# Designing an antibody against a helical face of a Brucella dehydratase

A glutamine stood out among the hydrophobic side chains on one helix of the target, the putative pterin-4-alpha-carbinolamine dehydratase of Brucella melitensis biotype 2. Both chains of the starting antibody Fv met at this residue.

Target sequence: MARNRLTESEMNEALRALDGWQKVDGREAITRSFKFKDFSTAFGFMAQAALYAEKLDHHPEWFNAYNRVDVTLATHSENGVTELDIKMARKMNAIAG

Starting antibody: VH: QVQLVQSGAEVKKPGSSVKVSCKASGGTFSDYLIHWVRQAPGQGLEWMGIISPKYGMAYYNQRFKGRVTITADESTSTAYMELSSLRSEDTAVYYCARLVVNDDGALIVDVWGQGTLVTVSS VL: DIVMTQTPLSLSVTPGQPASISCRSSQSSSNSEAWLLFHWYLQKPGQSPQLLIYEASNRFSGVPDRFSGSGSGTDFTLKISRVEAEDVGVYYCMQDPQGLLTFGQGTKLEIK

This is the structural model for those sequences.
């Protein structure tokens, strides 16, 4: 599993394949806001994502209000975005449907 | 090796309730989500709901909202599904199944219980 | 709401011959990651469903290599290169985004 921080060029290339994800202004992180039908489906998304996060030992920063889940991904030990963040983002897009 | 063992077959009257258990052995129960799925005689598979045992949070197929309660007890590694106000249409085999992340990082429903036949005699 | 449509609903195959089952998802084709939550199950007579193929194309542990899966977007296919007697049962496609399990109607495979 790659743990090295992505270069700007590598991150921009990865983001082109990640629908709805963008860089966080002023921080080495990526973010996406997800919206679901209701709280139950938002929680279902979070529950599946949490299983994957535990397997990777790599956890999102996230906030949930009713049907909305705001996610921020970064690798603190690398002071930036790594392939783990990209893998997490890709899996979250799949789970979200 | 993970197994899900369900409680035995039940015969119920219309209007009553049934509670089916699903005991997990092997693995780490808090690492699972547990689904409940039923199958009426000669019919396909119908999803009922899911629970996260770790967080105690369940959610349900809208079709069953108000009649299904799904719970879990981490201390016994057991999930439960209770269906109330039973009708003859609820005659089915009820399955539990676990959702996990495998070594490849895939989210899969890989282990199913043996099924519990619930017969609602009208 | 996702609807999974399988074709055919019934299949009668001479032993040793190939079989093919299609599954179409009503989910939008713009979701390029949809295949990651697409799976195939086999329910043999009198048994619980068992995982056959996960993430569209990966064989689950113990599944013979005569089984293969493919597909992307909204169209997925399960193939059996040479049908054997032990392959009889009902095949289901499934997707589970947000933990909402949606099954196809099932395809019953019989030996001719």
């Amino acid at each position: 599993m790659a743990r090295n921080r992505l270069t700007e060029s590598e991150m921009n290339e990865a983001l082109r394949a990640l629908d709805g994800w963008q860089k966080v202004d002023g921080r080495e992180a990526i973010t996406r806001s997800f919206k679901f039908k209701d709280f139950s489906t938002a929680f279902g998304f979070m529950a599946q994502a949490a299983l994957y996060a535990e397997k990777l030992d790599h956890h999102p920063e996230w906030f949930n209000a009713y049907n909305r889940v705001d996610v921020t991904l970064a690798t603190h030990s690398e002071n930036g975005v790594t392939e783990l963040d990209i893998k997490m983002a890709r899996k979250m897009n799949a789970i979200a449907g | 090796q993970v197994q899900l063992v369900q409680s035995g077959a039940e015969v119920k009257k219309p209007g009553s309730s049934v509670k089916v258990s699903c005991k997990a052995s092997g693995g780490t129960f808090s690492d699972y989500l547990i689904h409940w799925v039923r199958q009426a005689p000669g019919q396909g598979l119908e999803w009922m709901g899911i629970i996260s045992p770790k967080y105690g949070m369940a959610y349900y197929n809208q079709r069953f909202k108000g009649r299904v309660t799904i719970t879990a007890d981490e201390s016994t590694s057991t999930a439960y599904m209770e269906l109330s106000s039973l009708r003859s249409e609820d005659t089915a085999v009820y399955y539990c199944a676990r959702l996990v992340v495998n070594d490849d990082g895939a989210l899969i429903v890989d282990v199913w219980g043996q099924g519990t036949l619930v017969t609602v005699s009208s | 709401d996702i609807v999974m449509t399988q074709t055919p609903l019934s299949l009668s195959v001479t032993p040793g011959q190939p079989a093919s089952i299609s599954c179409r998802s009503s989910q939008s084709s713009s979701n390029s990651e949809a295949w990651l939550l697409f799976h195939w199950y086999l329910q043999k007579p009198g048994q619980s469903p068992q995982l056959l193929i996960y993430e569209a194309s990966n064989r689950f542990s113990g599944v013979p290599d005569r089984f293969s899966g493919s597909g992307s977007g909204t169209d997925f296919t399960l193939k059996i290169s040479r049908v054997e007697a032990e392959d009889v049962g009902v095949y289901y496609c499934m997707q589970d985004p947000q933990g909402l399990l949606t099954f196809g109607q099932g395809t019953k495979l019989e030996i001719k």

All structures and binding effects here were computed, and none was tested experimentally. Numbering is sequential along each chain and follows no antibody scheme.

That glutamine, target Gln48, hydrogen-bonded to the CDR-L3 backbone and touched heavy-chain Leu99. The heavy chain covered the target's helical face from Phe39 to Lys55, while the light chain lay mainly against its C-terminal stretch, Arg90 to Gly97. Each mutant was compared with the parent sequence, meaning the best design up to that point.

## 1. Light-chain p.Leu36Met

The p.Leu36Met mutation was predicted to boost binding. At this framework position, leucine had packed only against target Ala94, whereas methionine also reached Arg90 and Lys91. Its longer, flexible side chain probably suited the hydrocarbon stems of those basic residues. This mutant became the parent sequence.

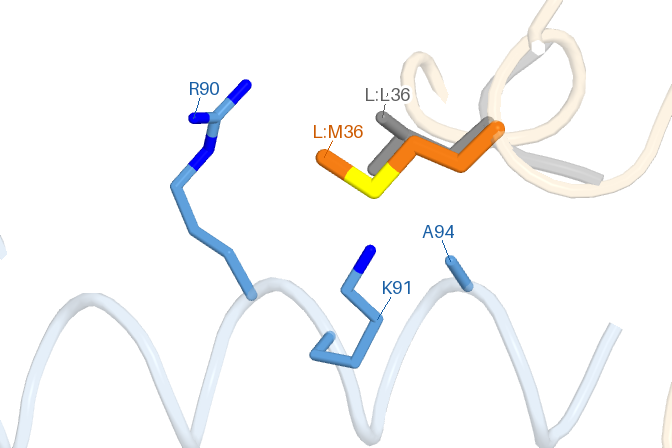
Light-chain p.Leu36Met, with the old side chain gray, the new one orange, and target Arg90, Lys91 and Ala94 blue. The close-ups each come from a single predicted structure, whose polar contacts are dashed; the text follows the consensus of the predictions, so the two can differ.

## 2. Light-chain p.Leu100Tyr

In CDR-L3, p.Leu100Tyr was predicted to be neutral. Tyrosine rested against target Thr41, which leucine had only grazed, but heavy-chain contacts with target Phe43 and Gln48 were lost. Gains and losses may have cancelled, and leucine stayed.

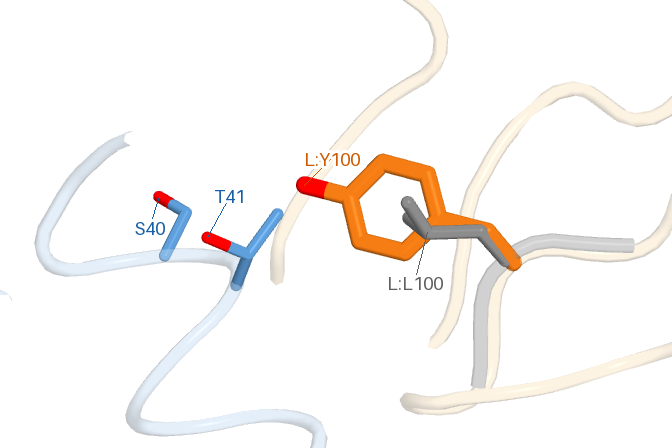
Light-chain p.Leu100Tyr beside target Ser40 and Thr41.

## 3. Heavy-chain p.Met57Phe

Computed binding went up slightly with p.Met57Phe in CDR-H2. Phenylalanine kept methionine's contacts with target Phe39 and Phe43 and added Ser40. A broad, rigid ring plausibly fitted this aromatic patch better than a flexible chain. The mutation was carried forward.

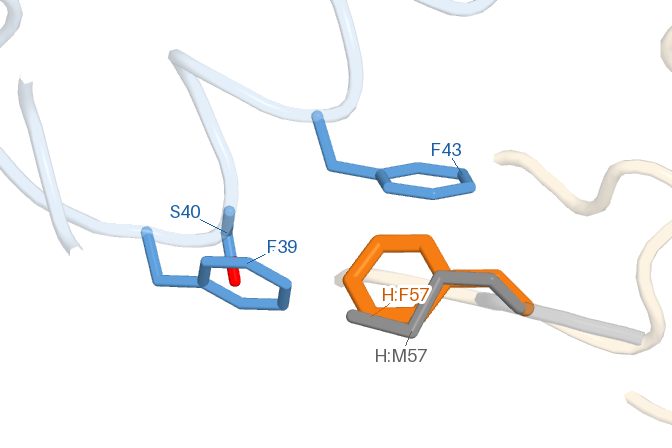
Heavy-chain p.Met57Phe with target Phe39, Ser40 and Phe43.

## 4. Light-chain p.Gln98Phe

The CDR-L3 mutation p.Gln98Phe was expected to hurt binding. The residue kept its backbone hydrogen bonds to target Gln48 and Ile95 and gained packing against Phe45, but lost its hydrogen bond to the Ala96 backbone. Extra hydrophobic contact apparently could not replace that polar link, so glutamine was retained.

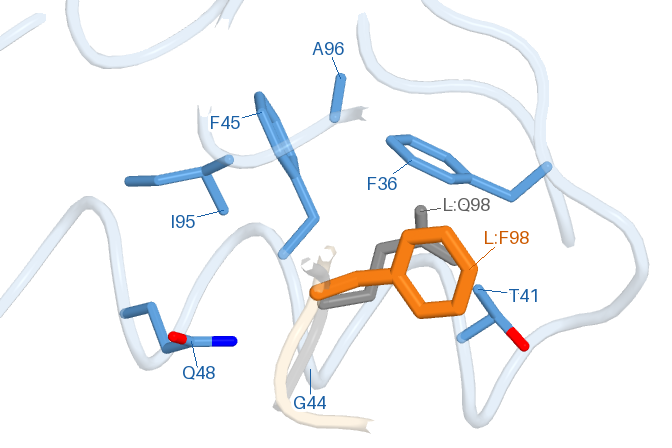
Light-chain p.Gln98Phe among target Phe36, Phe45, Gln48, Ile95 and Ala96.

## 5. Light-chain p.Met36Asp

Computed binding went down sharply with p.Met36Asp, which was discarded. Aspartate touched target Ala94 but gave up methionine's packing on Arg90 and Lys91, forming a salt bridge with neither. Leucine had shown the same limited reach, but aspartate probably also paid for pulling a charge away from water without a partner.

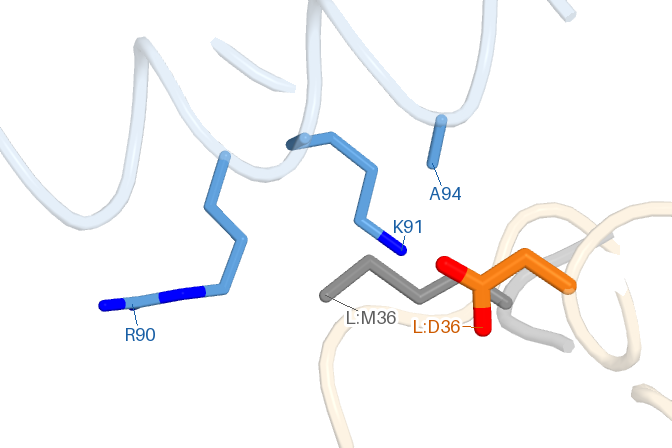
Light-chain p.Met36Asp near target Arg90, Lys91 and Ala94.

## 6. Heavy-chain p.Tyr59Leu

The CDR-H2 mutant p.Tyr59Leu scored level with the parent sequence and was not adopted. Leucine only brushed target Ser40 and Gly44, where tyrosine had packed. New contacts elsewhere, including a salt bridge from heavy-chain Lys54 to target Glu54, may have compensated.

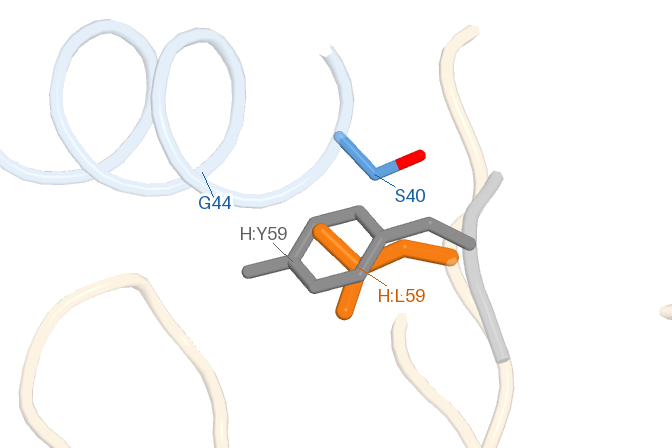
Heavy-chain p.Tyr59Leu beside target Ser40 and Gly44.

## 7. Heavy-chain p.Leu107Trp

In CDR-H3, p.Leu107Trp left computed binding about the same. Tryptophan preserved leucine's packing on target Gln48, Leu51 and Ile95, added Tyr52 and Lys91, and hydrogen-bonded to the Gln48 backbone. However, heavy-chain Leu99 lost target Gln48, and light-chain contacts with target Gly97 fell away, perhaps offsetting the gain. Leucine stayed.

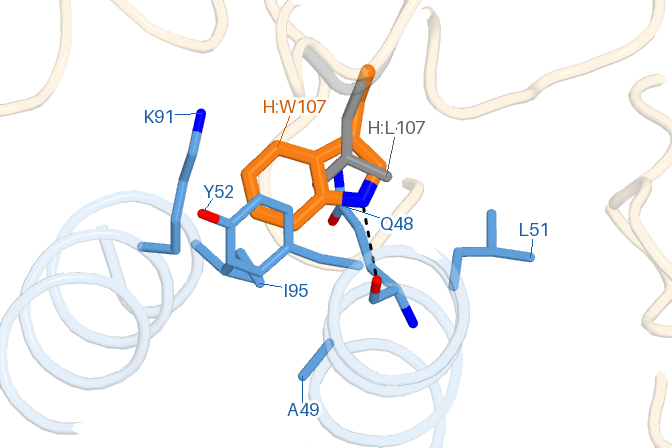
Heavy-chain p.Leu107Trp among target Gln48, Leu51, Tyr52, Lys91 and Ile95.

## 8. Heavy-chain p.Leu107Phe

A smaller ring, p.Leu107Phe, was predicted to be neutral and was not kept. Phenylalanine gained target Tyr52 and Lys91 but gave up Leu51, with the same losses elsewhere as tryptophan. This position seemed to accept larger hydrophobic residues without profiting from them.

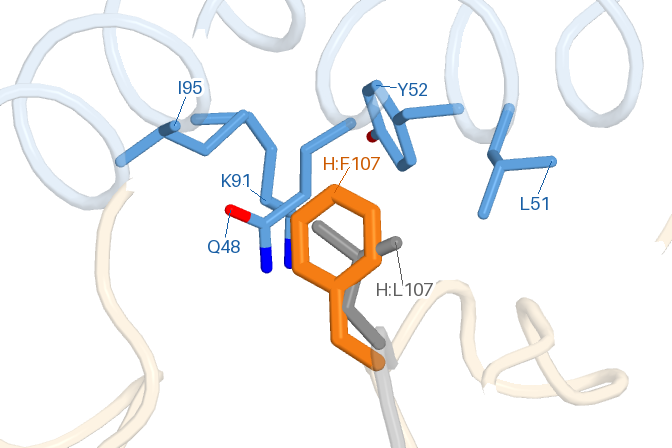
Heavy-chain p.Leu107Phe among target Gln48, Leu51, Tyr52, Lys91 and Ile95.

## 9. Heavy-chain p.Phe57Val

The p.Phe57Val mutation was predicted to diminish binding. Valine held on to target Phe43 but lost Phe39 and Ser40. Its short, branched side chain was probably unable to span the patch, and phenylalanine remained.

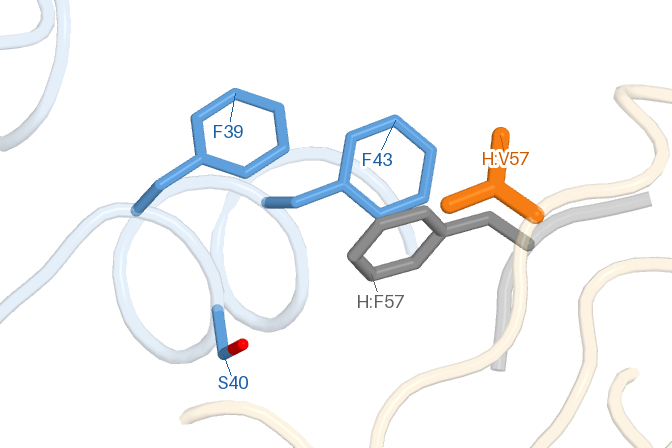
Heavy-chain p.Phe57Val with target Phe39, Ser40 and Phe43.

## 10. Heavy-chain p.Phe57Leu

The p.Phe57Leu mutant scored below the parent sequence and was dropped. Like valine, leucine reached only target Phe43. Since methionine and phenylalanine had both extended to target Phe39, reach appeared to matter here in addition to hydrophobicity.

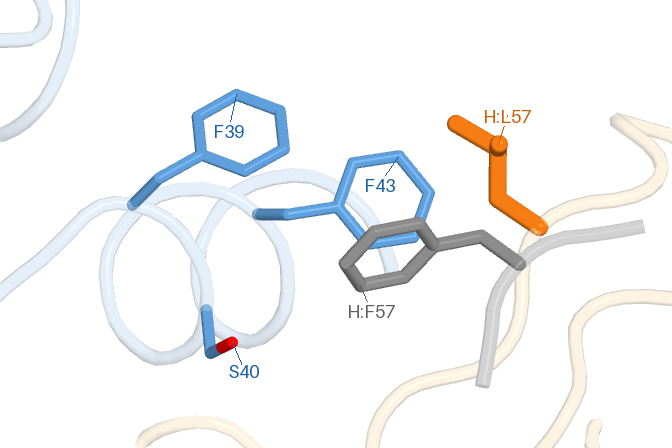
Heavy-chain p.Phe57Leu with target Phe39, Ser40 and Phe43.

## 11. Heavy-chain p.Ser52Asp

In CDR-H2, p.Ser52Asp was expected to help slightly, and it entered the parent sequence. Serine had made no consistent target contact, and aspartate merely skimmed target Phe43 and Ala47. The contacts did not explain this small gain.

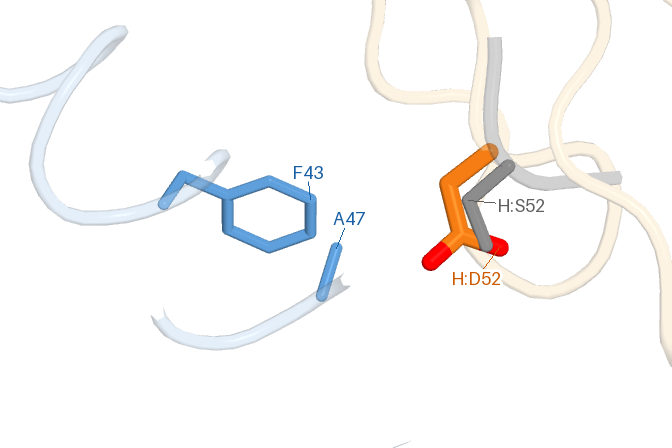
Heavy-chain p.Ser52Asp near target Phe43 and Ala47.

## 12. Heavy-chain p.Ala106Glu

The CDR-H3 mutation p.Ala106Glu was predicted to be strongly deleterious and was rejected. Like alanine, glutamate hardly met target Lys91, and no salt bridge formed. Heavy-chain Gly105 lost its backbone hydrogen bond to that lysine, while heavy-chain Val101 and Leu107 lost target Tyr52 and Gln48, respectively. The larger, charged residue may have unsettled the loop.

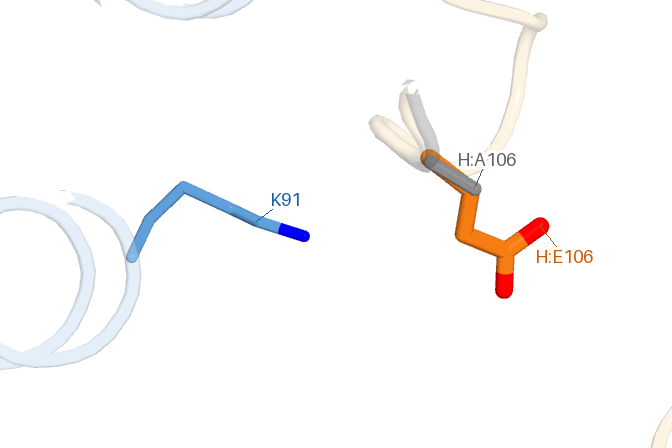
Heavy-chain p.Ala106Glu beside target Lys91.

## 13. Heavy-chain p.Leu99Tyr

With p.Leu99Tyr in CDR-H3, computed binding went down. Tyrosine kept leucine's packing on target Gln48 and Leu51 and added a hydrogen bond to Gln48. Yet other heavy-chain residues lost contacts with target Phe39, Phe43 and Ala47, suggesting that the ring displaced its neighbors. Leucine was retained.

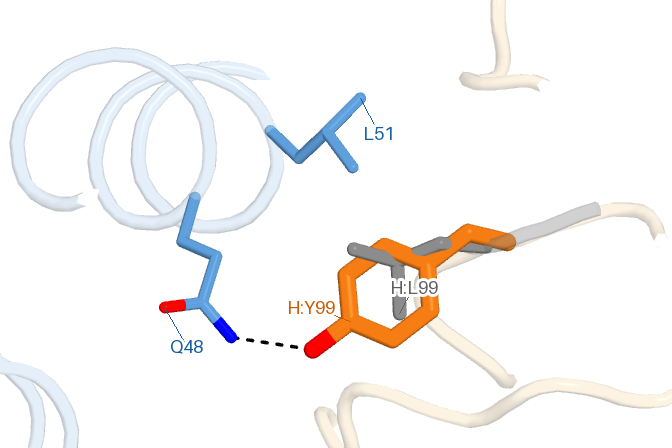
Heavy-chain p.Leu99Tyr with target Gln48 and Leu51.

## 14. Light-chain p.Leu37Phe

The framework mutant p.Leu37Phe scored far below the parent sequence and was discarded. Both side chains packed against target Ala94 and Ile95, but CDR-H2 lost contacts with target Ser40 and Phe43. Extra bulk may have shifted the antibody, although the contacts did not fully explain so large a drop.

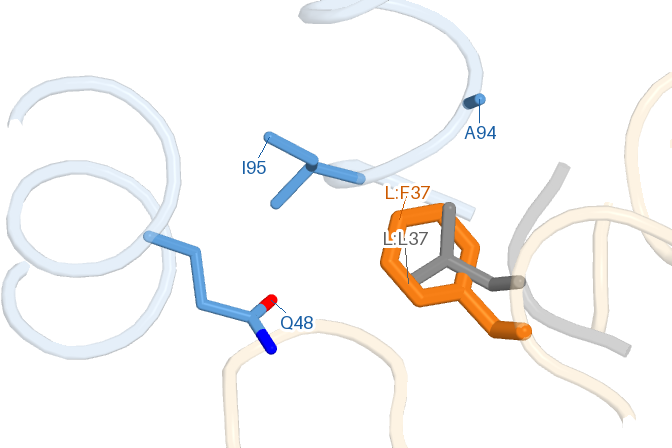
Light-chain p.Leu37Phe near target Gln48, Ala94 and Ile95.

## 15. Heavy-chain p.Asp103Gln

Computed binding hardly moved with p.Asp103Gln in CDR-H3. Aspartate's salt bridge to target Lys55 gave way to a glancing touch. Surface ion pairs compete with water, so this one may have contributed little, or new light-chain contacts may have covered its loss. Aspartate stayed.

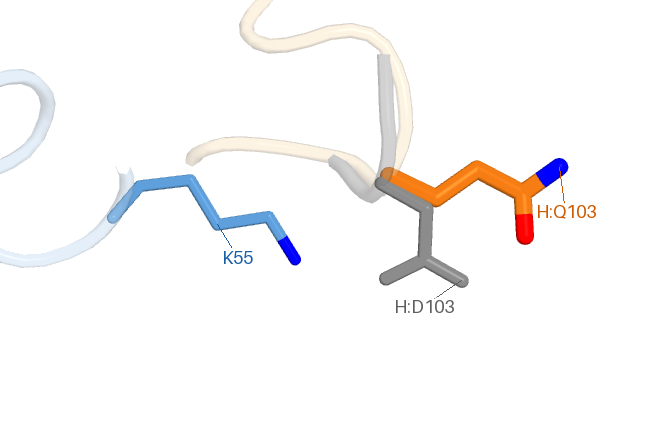
Heavy-chain p.Asp103Gln beside target Lys55.

## 16. Light-chain p.Gln98His

The p.Gln98His mutation was predicted to diminish binding and was not adopted. Histidine added packing on target Thr41 and Phe45 but, like phenylalanine, lost the hydrogen bond to the Ala96 backbone. Although histidine can donate hydrogen bonds, it probably lacked glutamine's reach and geometry.

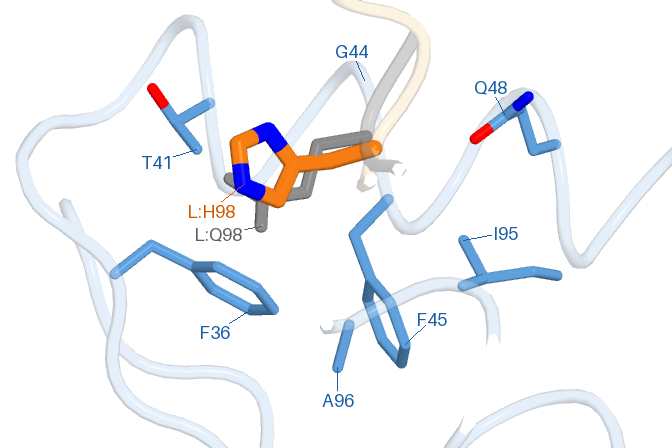
Light-chain p.Gln98His among target Phe36, Thr41, Phe45 and Ala96.

## 17. Heavy-chain p.Gly105Leu

In CDR-H3, p.Gly105Leu was expected neither to help nor to hurt. Leucine preserved the backbone hydrogen bond to target Lys91 and added packing on Tyr52, Lys55 and Leu56. Meanwhile, heavy-chain Phe57 lost target Phe39 and Ser40, possibly trading one end of the helix for the other. Glycine remained.

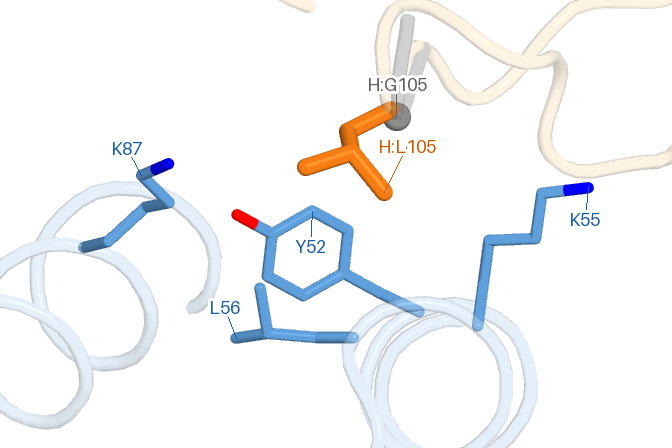
Heavy-chain p.Gly105Leu near target Tyr52, Lys55, Leu56 and Lys87.

## 18. Heavy-chain p.Asp52Leu

The p.Asp52Leu mutant scored about even with the parent sequence, which kept aspartate. Leucine turned faint contacts with target Phe43 and Ala47 into packing, but other heavy-chain residues lost target Ala47, Leu51 and Tyr52. A negative charge therefore did not seem essential here.

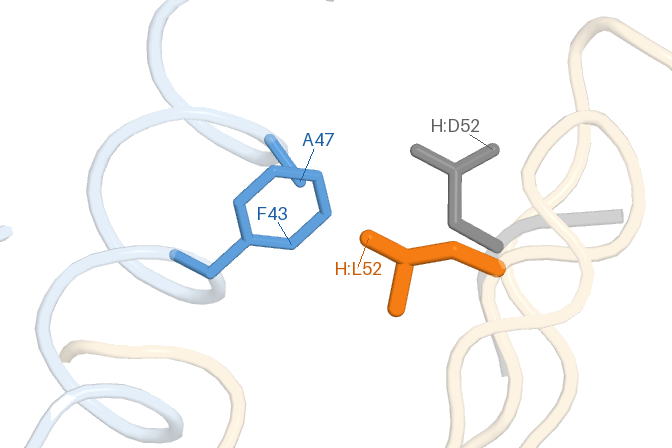
Heavy-chain p.Asp52Leu near target Phe43 and Ala47.

## 19. Light-chain p.Pro97Gln

The CDR-L3 mutation p.Pro97Gln was predicted to be neutral and was not carried forward. Proline had lightly brushed target Gln48, Ala94, Ile95 and Gly97, while glutamine made no lasting contact. Those marginal touches probably contributed little.

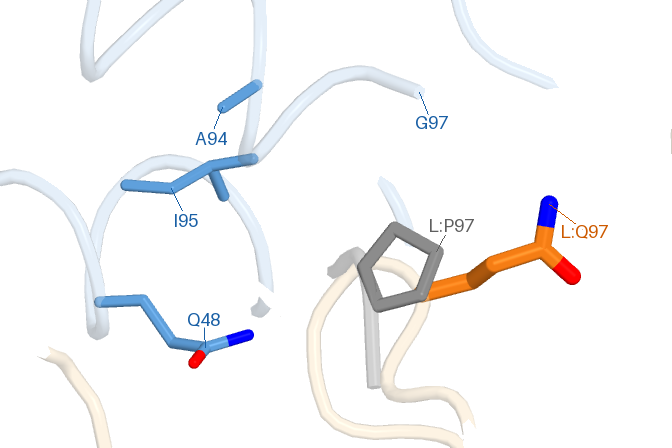
Light-chain p.Pro97Gln with target Gln48, Ala94, Ile95 and Gly97.

## What this target wanted from a binder

The best design combined light-chain p.Leu36Met with heavy-chain p.Ser52Asp/p.Met57Phe. Its computed binding was far above that of the starting antibody, and its interface was modeled with confidence.

Final antibody: VH: QVQLVQSGAEVKKPGSSVKVSCKASGGTFSDYLIHWVRQAPGQGLEWMGIIDPKYGFAYYNQRFKGRVTITADESTSTAYMELSSLRSEDTAVYYCARLVVNDDGALIVDVWGQGTLVTVSS VL: DIVMTQTPLSLSVTPGQPASISCRSSQSSSNSEAWMLFHWYLQKPGQSPQLLIYEASNRFSGVPDRFSGSGSGTDFTLKISRVEAEDVGVYYCMQDPQGLLTFGQGTKLEIK

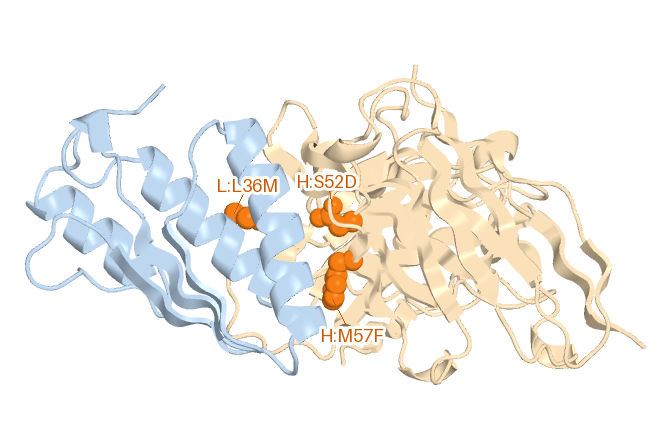
The final complex, with the target pale blue, the antibody pale orange, and side chains that differ from the start as orange spheres.

In the light chain, the predictions favored a long, flexible nonpolar residue at position 36 against target Arg90, Lys91 and Ala94. They also preferred leucine at light-chain 37 against target Ala94 and Ile95, and glutamine at light-chain 98 to hydrogen-bond with the backbone of target Ala96.

In the heavy chain, they favored phenylalanine at position 57, spanning target Phe39 to Phe43, and slightly preferred aspartate to serine at heavy-chain 52. Leucine sufficed at heavy-chain 99 and 107 around target Gln48 and Leu51, beside the CDR-L3 backbone bonds to that glutamine.

The predictions argued against shorter aliphatic residues at heavy-chain 57, rings at heavy-chain 99 or light-chain 37 and 98, and acidic residues at light-chain 36 or heavy-chain 106, despite the positive target residues nearby. Added local contacts often brought no predicted benefit when packing elsewhere was lost.